Engineer: The target is an NAD-dependent protein deacylase: MKEFISKHKNKFRRITAISGAGVSSESGIPTFRGNGGLWKNFRAEDLATPQAFRKDPKLVWEWYLWRRNVIDTKLPNRGHLALAKLEEIHPDFFLITQNVDGLHIRAGSKKLLEMHGNIFINRCTACGQESKEKISNEENLLPPKCELCGSFLRPGVVWFGESYDQKELDFSIQRMENTDLLLILGTSGSVSMPVYLTQVAKRSGSILVEVNPELSSLSSSVDFFIQGKTGEILPELTREILKARS

The starting minibinder is: MKYESESELIREFKREMLRATSVEEARRKFGEFKREAREFPRDAQEYVDRMDELLREFMRQRRSKGHGFSREEEKEILREFGRDLLRFTPAE

Predicted starting complex, target first:
Amino acid sequence: MKEFISKHKNKFRRITAISGAGVSSESGIPTFRGNGGLWKNFRAEDLATPQAFRKDPKLVWEWYLWRRNVIDTKLPNRGHLALAKLEEIHPDFFLITQNVDGLHIRAGSKKLLEMHGNIFINRCTACGQESKEKISNEENLLPPKCELCGSFLRPGVVWFGESYDQKELDFSIQRMENTDLLLILGTSGSVSMPVYLTQVAKRSGSILVEVNPELSSLSSSVDFFIQGKTGEILPELTREILKARS
Amino acid sequence: MKYESESELIREFKREMLRATSVEEARRKFGEFKREAREFPRDAQEYVDRMDELLREFMRQRRSKGHGFSREEEKEILREFGRDLLRFTPAE
């Protein structure tokens, strides 16, 4: 680690991080997906869709309120905090996250993009008004309605079958084309967005550093792989990056 | 390549296309996907047809000069094809 960072110290002006579910799982956030994330015998793939919301918006909201409650019991970990500290000191840092749990924000990250949205946002399906007001889980008060227009609110996340926001995708591409160091953190590479953004950065000449407990589908593309949990590795890695710039 | 479901096939194809390092590699991988998709019914074939349209349109727009692609042209083609792939297929 120290040797690699020292070797490339003159190349770390523009730094970007991509974080995935592995960073959140270190804080105790379950994936909520697959058989390990069942709620009332539903899979996430059955509920996180526009079709499921149209069919039974109350059921979808019950599931999201359950998820919100689970996440509310968790805290940012040392990996989240290290990235927020890196942002505070390093003038050109940006974070792109797959995670919807809001833990990066709670750790103090401000220059970030939540590509899949934020689970704590309530969005009007008609007028687009957003809020973070707490939603009652009483059955007769679901689904919640917009105060401005009376239409249903939905969770502010990207569902299966929905597209990424075009401006956010374009920004992410442009950021990858203008990145000197890309940190790839806690992602398996099973999600296409980090795979794509990693390839854009690689084709543009970025140095790619991955931190993950295990090799991922991205590991063959990176310049340096650091095996470990992001909460254990990032405090030292970010310190070494900050030392190298001086 | 053995897939247990159509969804698995589509996810793996999307990842392989996004990793392609050249237009030739992307075209070859798409050919493999088309062959694998024949063992699945409607959804994979519809996905194949949409992707085939997008790839043909990108190639037509960029072959006006009659010679191969420069390194910069290949980067642009792969970037824009990947962007459209993410735009027009379900988020995971």

Analyst: All structures and binding outcomes here are predictions, with no measured affinities behind them.

Engineer: What do L to A at position 18 and R to Q at 83 do to the binder?

Analyst: They give a predicted loss. Binder L18 sits against target S192 and Y196, and binder R83 forms a salt bridge with target D170. Less hydrophobic bulk or the missing charge could matter, but the variant has no reliable pose.

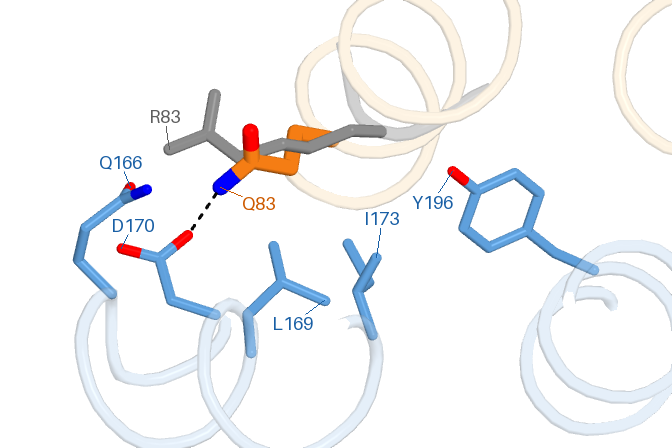
R to Q at position 83 near target D170 and I173, with old side chains gray, new ones orange and target residues blue. Only one of the repeated predictions is pictured each time, with dashes for its possible hydrogen bonds; the discussion ignores those that don't recur across predictions.

Engineer: And R to A at 19, K to E at 75 and R to H at 87?

Analyst: A poorer predicted binder, its placement uncertain. The original residues reach target V195 and S217, R203, and Q166, respectively. Each substitution also removes positive charge, so the cause stays open.

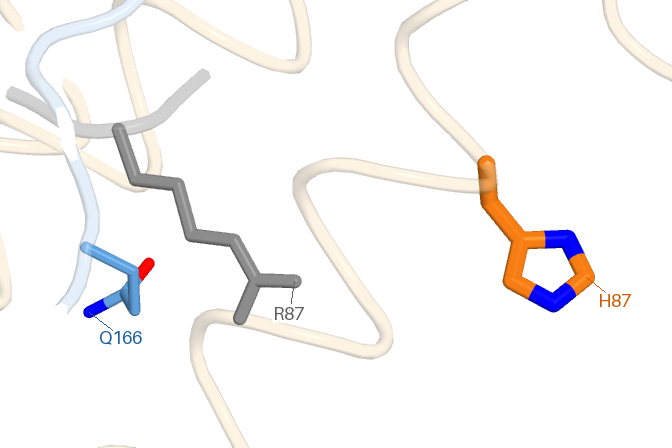
R to H at 87 near target Q166, overlaid on the earlier pose.

Engineer: What about R to I at 15, L to F at 86 and E to Q at 92?

Analyst: Predicted binding falls, with no dependable pose. Binder R15 and E92 originally hydrogen-bond to target S190 and S192, respectively. Binder L86 nestles among target L169, S192, M193 and Y196, where a ring may fit less well.

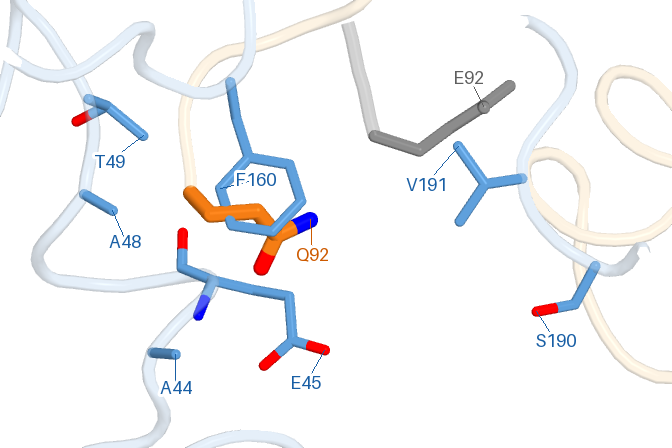
E to Q at 92 near target F160 and V191, overlaid on the earlier pose.

Engineer: R to K at 79 with G to S at 82?

Analyst: A predicted loss, without a settled pose. Lysine keeps the charge that pairs with target E177. Binder G82 grazes target Y196, so serine might crowd it, though neither substitution is isolated.

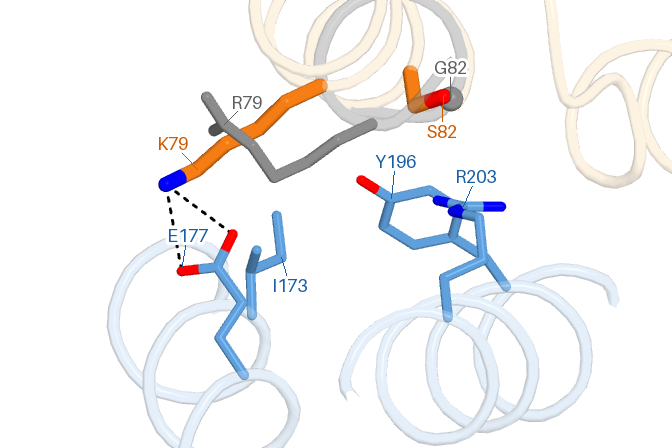
R to K at 79 and G to S at 82 near target E177 and Y196.

Engineer: R to L at 83 and E to R at 92?

Analyst: This is a poorer predicted binder. Leucine cannot pair with target D170, and arginine reverses a charge beside target S192. The pose is too uncertain to distinguish these effects.

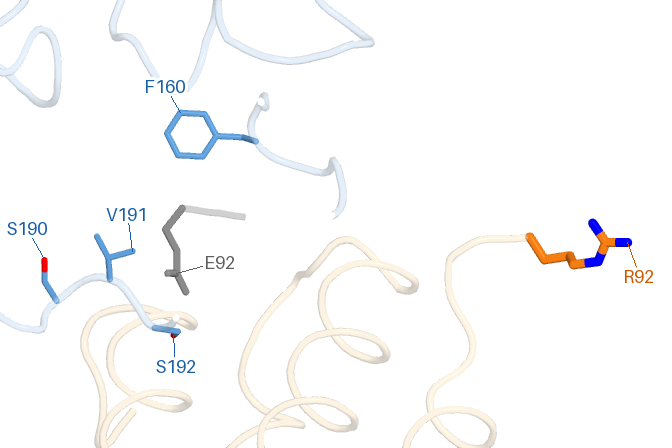
E to R at 92 near target F160 and S192, overlaid on the earlier pose.

Engineer: R to M at 79, R to V at 83 and R to Q at 87?

Analyst: The prediction is a loss, with placement unresolved. These arginines on the binder's fourth helix meet target E177, D170 and Q166. Neutral replacements cannot form the salt bridges, a plausible cost.

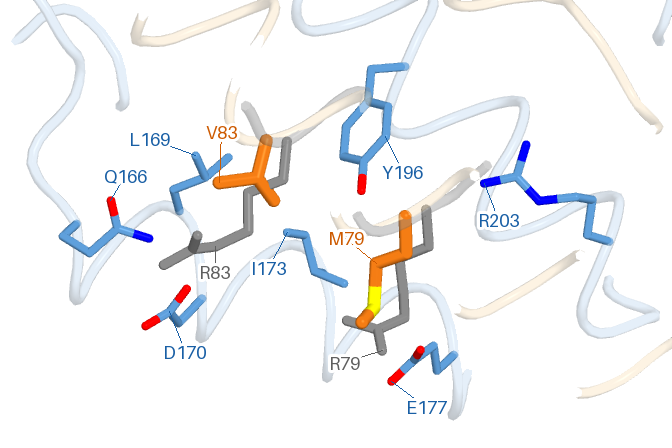
R to M at 79 and R to V at 83 near target E177 and D170.

Engineer: S to Y at 7, L to I at 18 and R to K at 79?

Analyst: A predicted gain, and the new reference. Binder I18 adds target V195 to its neighbors S192 and Y196, while binder Y7 brushes target F160. Binder K79 keeps the bridge to target E177, so lysine is tolerated here, though credit cannot be divided.

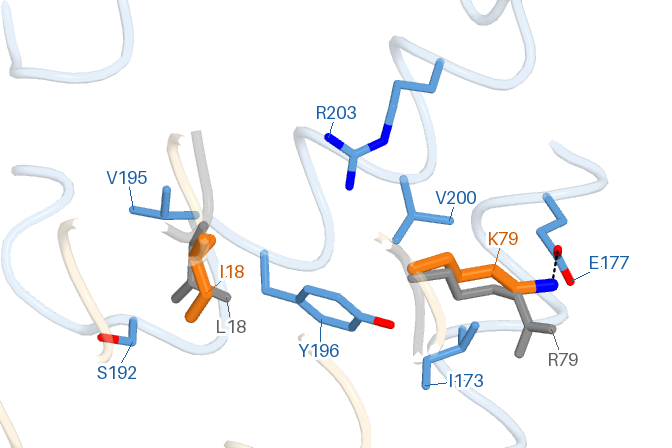
L to I at 18 and R to K at 79 near target V195, Y196 and E177.

Engineer: From there, L to E at 78 and E to M at 92?

Analyst: A large predicted loss, with no trustworthy pose. Binder L78 rests on target R203, and glutamate trades that nonpolar surface for charge. Methionine cannot reproduce binder E92's side-chain hydrogen bonding to target S192.

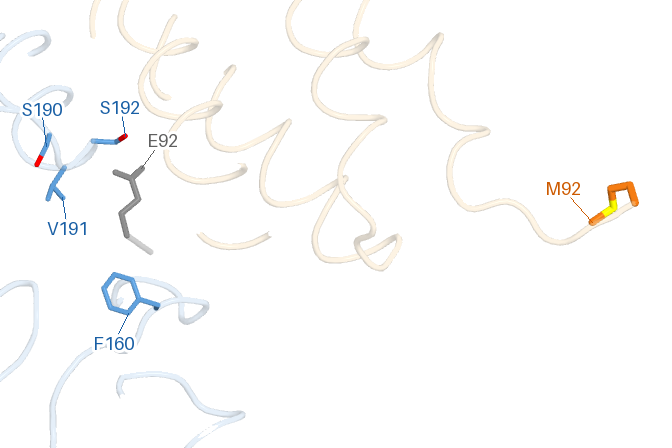
E to M at 92 near target V191 and S192, overlaid on the earlier pose.

Engineer: K to A at 79, L to I at 86 and E to A at 92?

Analyst: A much poorer predicted binder, not reliably placed. The alanines remove side chains bonding to target E177 and S192. Isoleucine branches nearer the backbone than leucine, perhaps fitting poorly against target L169, M193 and Y196.

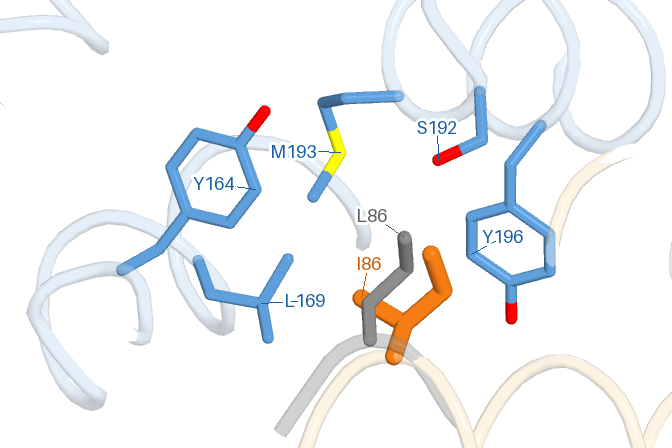
L to I at 86 near target L169, M193 and Y196.

Engineer: I to E at 18, R to K at 19 and L to T at 78?

Analyst: Predicted binding drops sharply, and the pose is uncertain. Glutamate would put charge against the hydrophobic target V195 and Y196. The other substitutions shorten side chains reaching target G189 and S217, and R203.

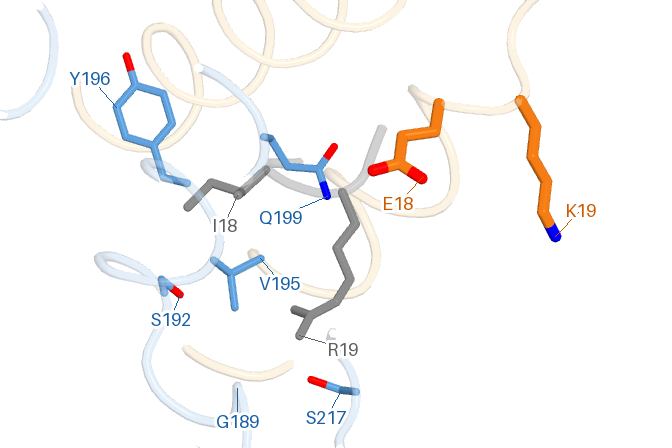
I to E at 18 and R to K at 19 near target V195 and S217, overlaid on the earlier pose.

Engineer: I to V at 18, A to W at 20 and L to F at 78?

Analyst: The predicted loss is large, with no clear placement. Valine offers less surface to target V195 and Y196. Binder A20 and L78 both border target R203, where rings might be too bulky.

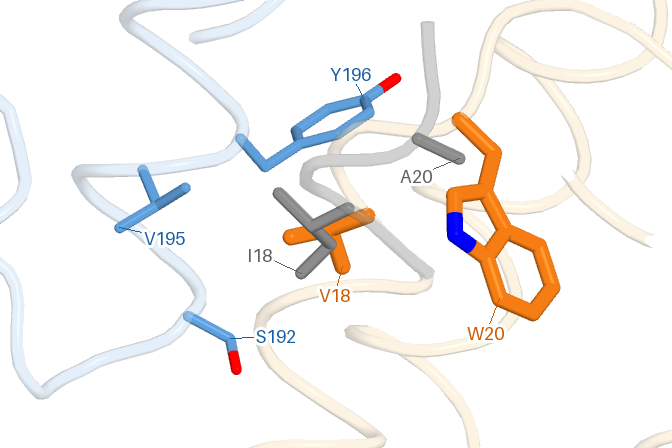
I to V at 18 and A to W at 20, with target S192, V195 and Y196.

Engineer: L to M at 78, R to L at 87 and P to A at 90?

Analyst: This better predicted binder becomes the reference. Binder L87 loses arginine's hydrogen bond to target Q166 but still touches it, and its backbone bonds to target S163. Unlike proline, binder A90 has a backbone NH, which may enable its new pairing with target E162, while binder A91 loses its own. Binder M78 only skims target Y196 and R203.

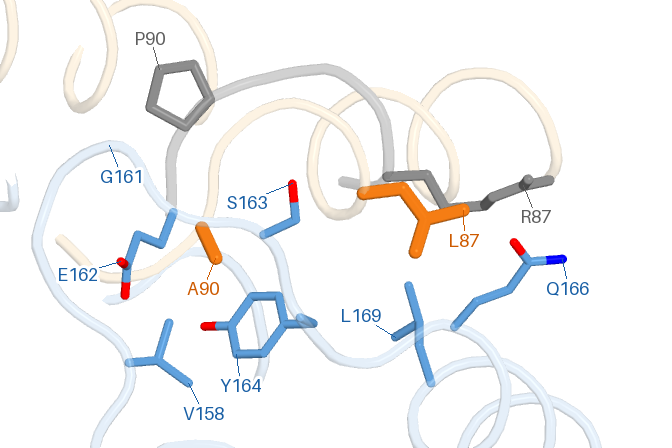
R to L at 87 and P to A at 90 near target E162, S163 and Q166.

Engineer: E to T at 4, Y to F at 7 and L to A at 86?

Analyst: They bring a large predicted loss and an unreliable pose. Binder E4 hardly meets the target, but phenylalanine lacks the hydroxyl for binder Y7's hydrogen bond to target Q51. Alanine would leave space among target Y164, L169, M193 and Y196.

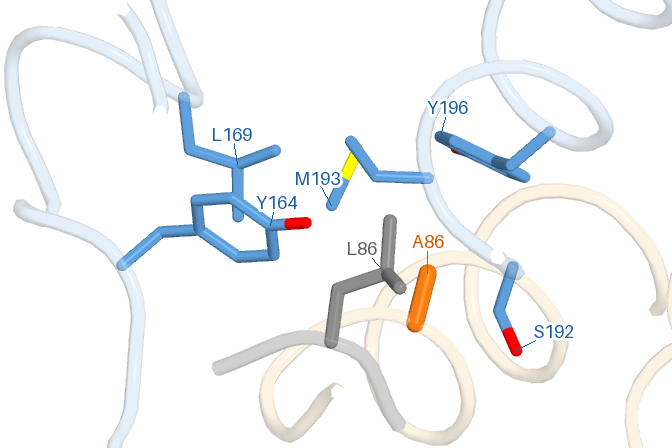
L to A at 86 near target Y164, L169, M193 and Y196.

Engineer: L to F at 86 and A to F at 91?

Analyst: A far poorer predicted binder. Binder F86 keeps leucine's neighbors, while position 91 shifts from target V158 and W159 to F160. These contacts don't explain so large a drop.

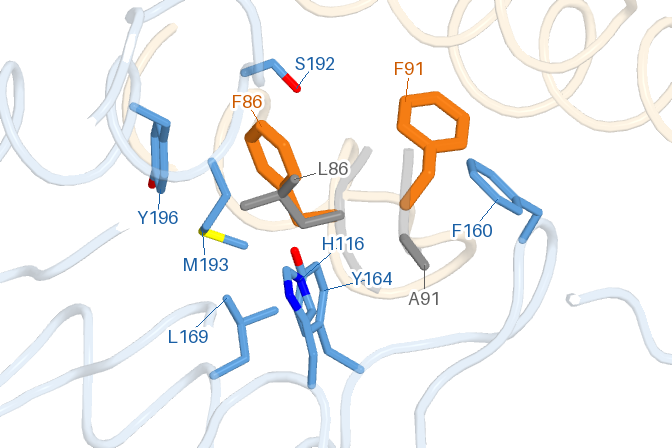
L to F at 86 and A to F at 91 near target M193, Y196 and F160.

Engineer: R to L at 19 and T to E at 21?

Analyst: That is a predicted gain, and it is carried forward. Binder L19 exchanges hydrogen bonds to target G189 and S217 for packing against target V195 and Q199, suggesting that nonpolar bulk suits this spot. Position 21 has no lasting target contact either way.

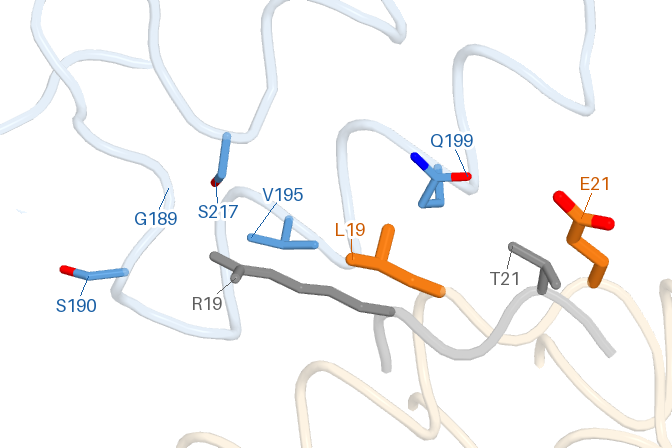
R to L at 19 and T to E at 21, with target V195, Q199 and S217.

Engineer: A to L at 91 and E to P at 92?

Analyst: Predicted binding improves, making this the reference. The old residues touch the target only lightly. Binder L91 now lies against target H116 and F160, and binder P92's backbone hydrogen-bonds to target S192. Leucine's bulk and proline's rigidity may together seat the tail.

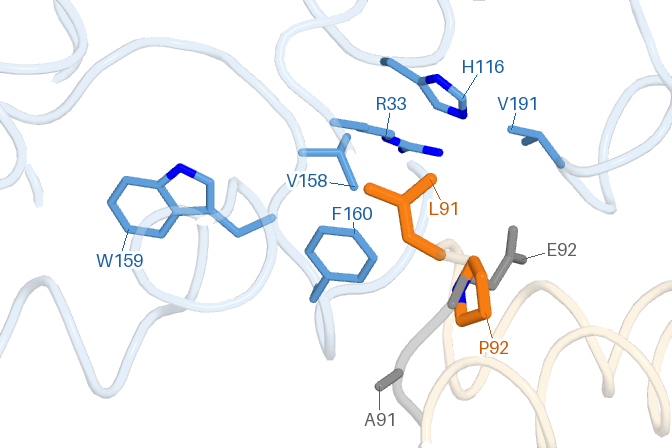
A to L at 91 and E to P at 92 near target H116 and F160, with the old binder overlaid on the new pose.

Engineer: R to V at 15, V to A at 48 and T to I at 89?

Analyst: A predicted loss. Binder V15 gains contact with target S190, S192 and V195, and binder I89 with target G161, while position 48 stays off the interface. However, binder A20 and K75 lose hydrogen bonds to target R203, which may outweigh those additions.

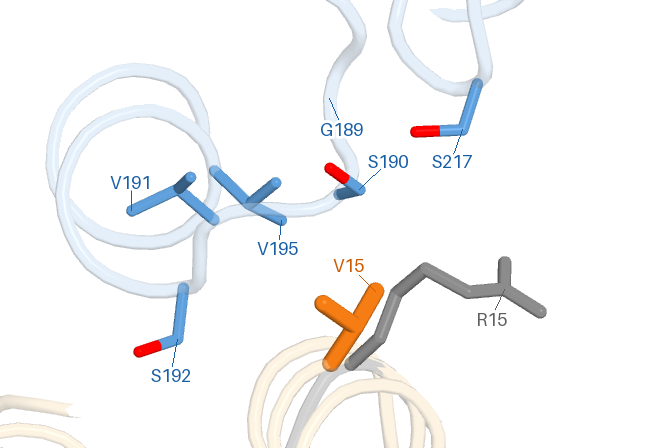
R to V at 15 near target S190, S192 and V195.

Engineer: I to V at 18, M to V at 78 and T to N at 89?

Analyst: The variant is a poorer predicted binder. Binder V18 no longer reaches target Q199, and binder V78 and K75 lose touch with target R203. Position 89's contacts hardly change, so the shorter side chains are plausible causes.

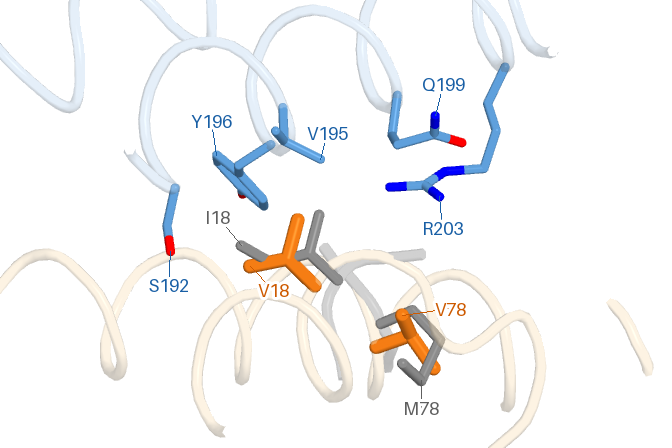
I to V at 18 and M to V at 78 near target Q199 and R203.

Engineer: Which design is best overall, and what does this target want?

Analyst: The reference with L91 and P92, a far better predicted binder than the start: MKYESEYELIREFKREMILAESVEEARRKFGEFKREAREFPRDAQEYVDRMDELLREFMRQRRSKGHGFSREEEKEIMKEFGRDLLLFTALP

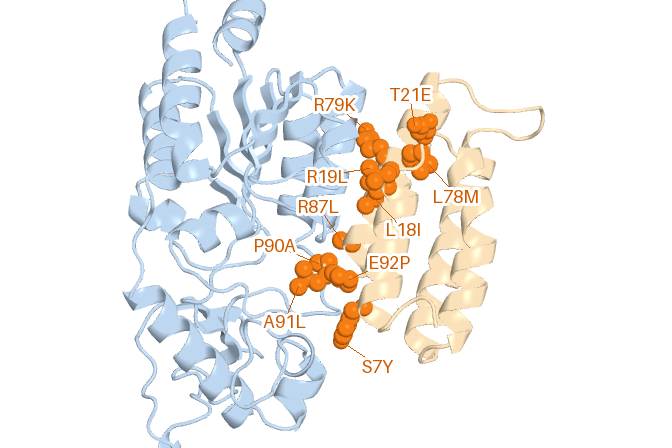
The final complex, with target pale blue, binder pale orange and substituted side chains as orange spheres.

The predictions favor hydrophobic binder residues I18 and L19 against target V195 and Q199, and leucine at 86 among target Y164, L169, M193 and Y196. They favor positive charges at binder 79 and 83, facing target E177 and D170, and keeping the hydrogen bonds from binder A20 and K75 to target R203. Binder Y7 and L91 meet target F160, while L87, A90 and P92 offer backbone hydrogen bonds to target S163, E162 and S192.

They disfavor small or charged residues at binder 18, replacing L86, and neutralizing 79 or 83. Because substitutions always come in groups, these preferences remain inferences.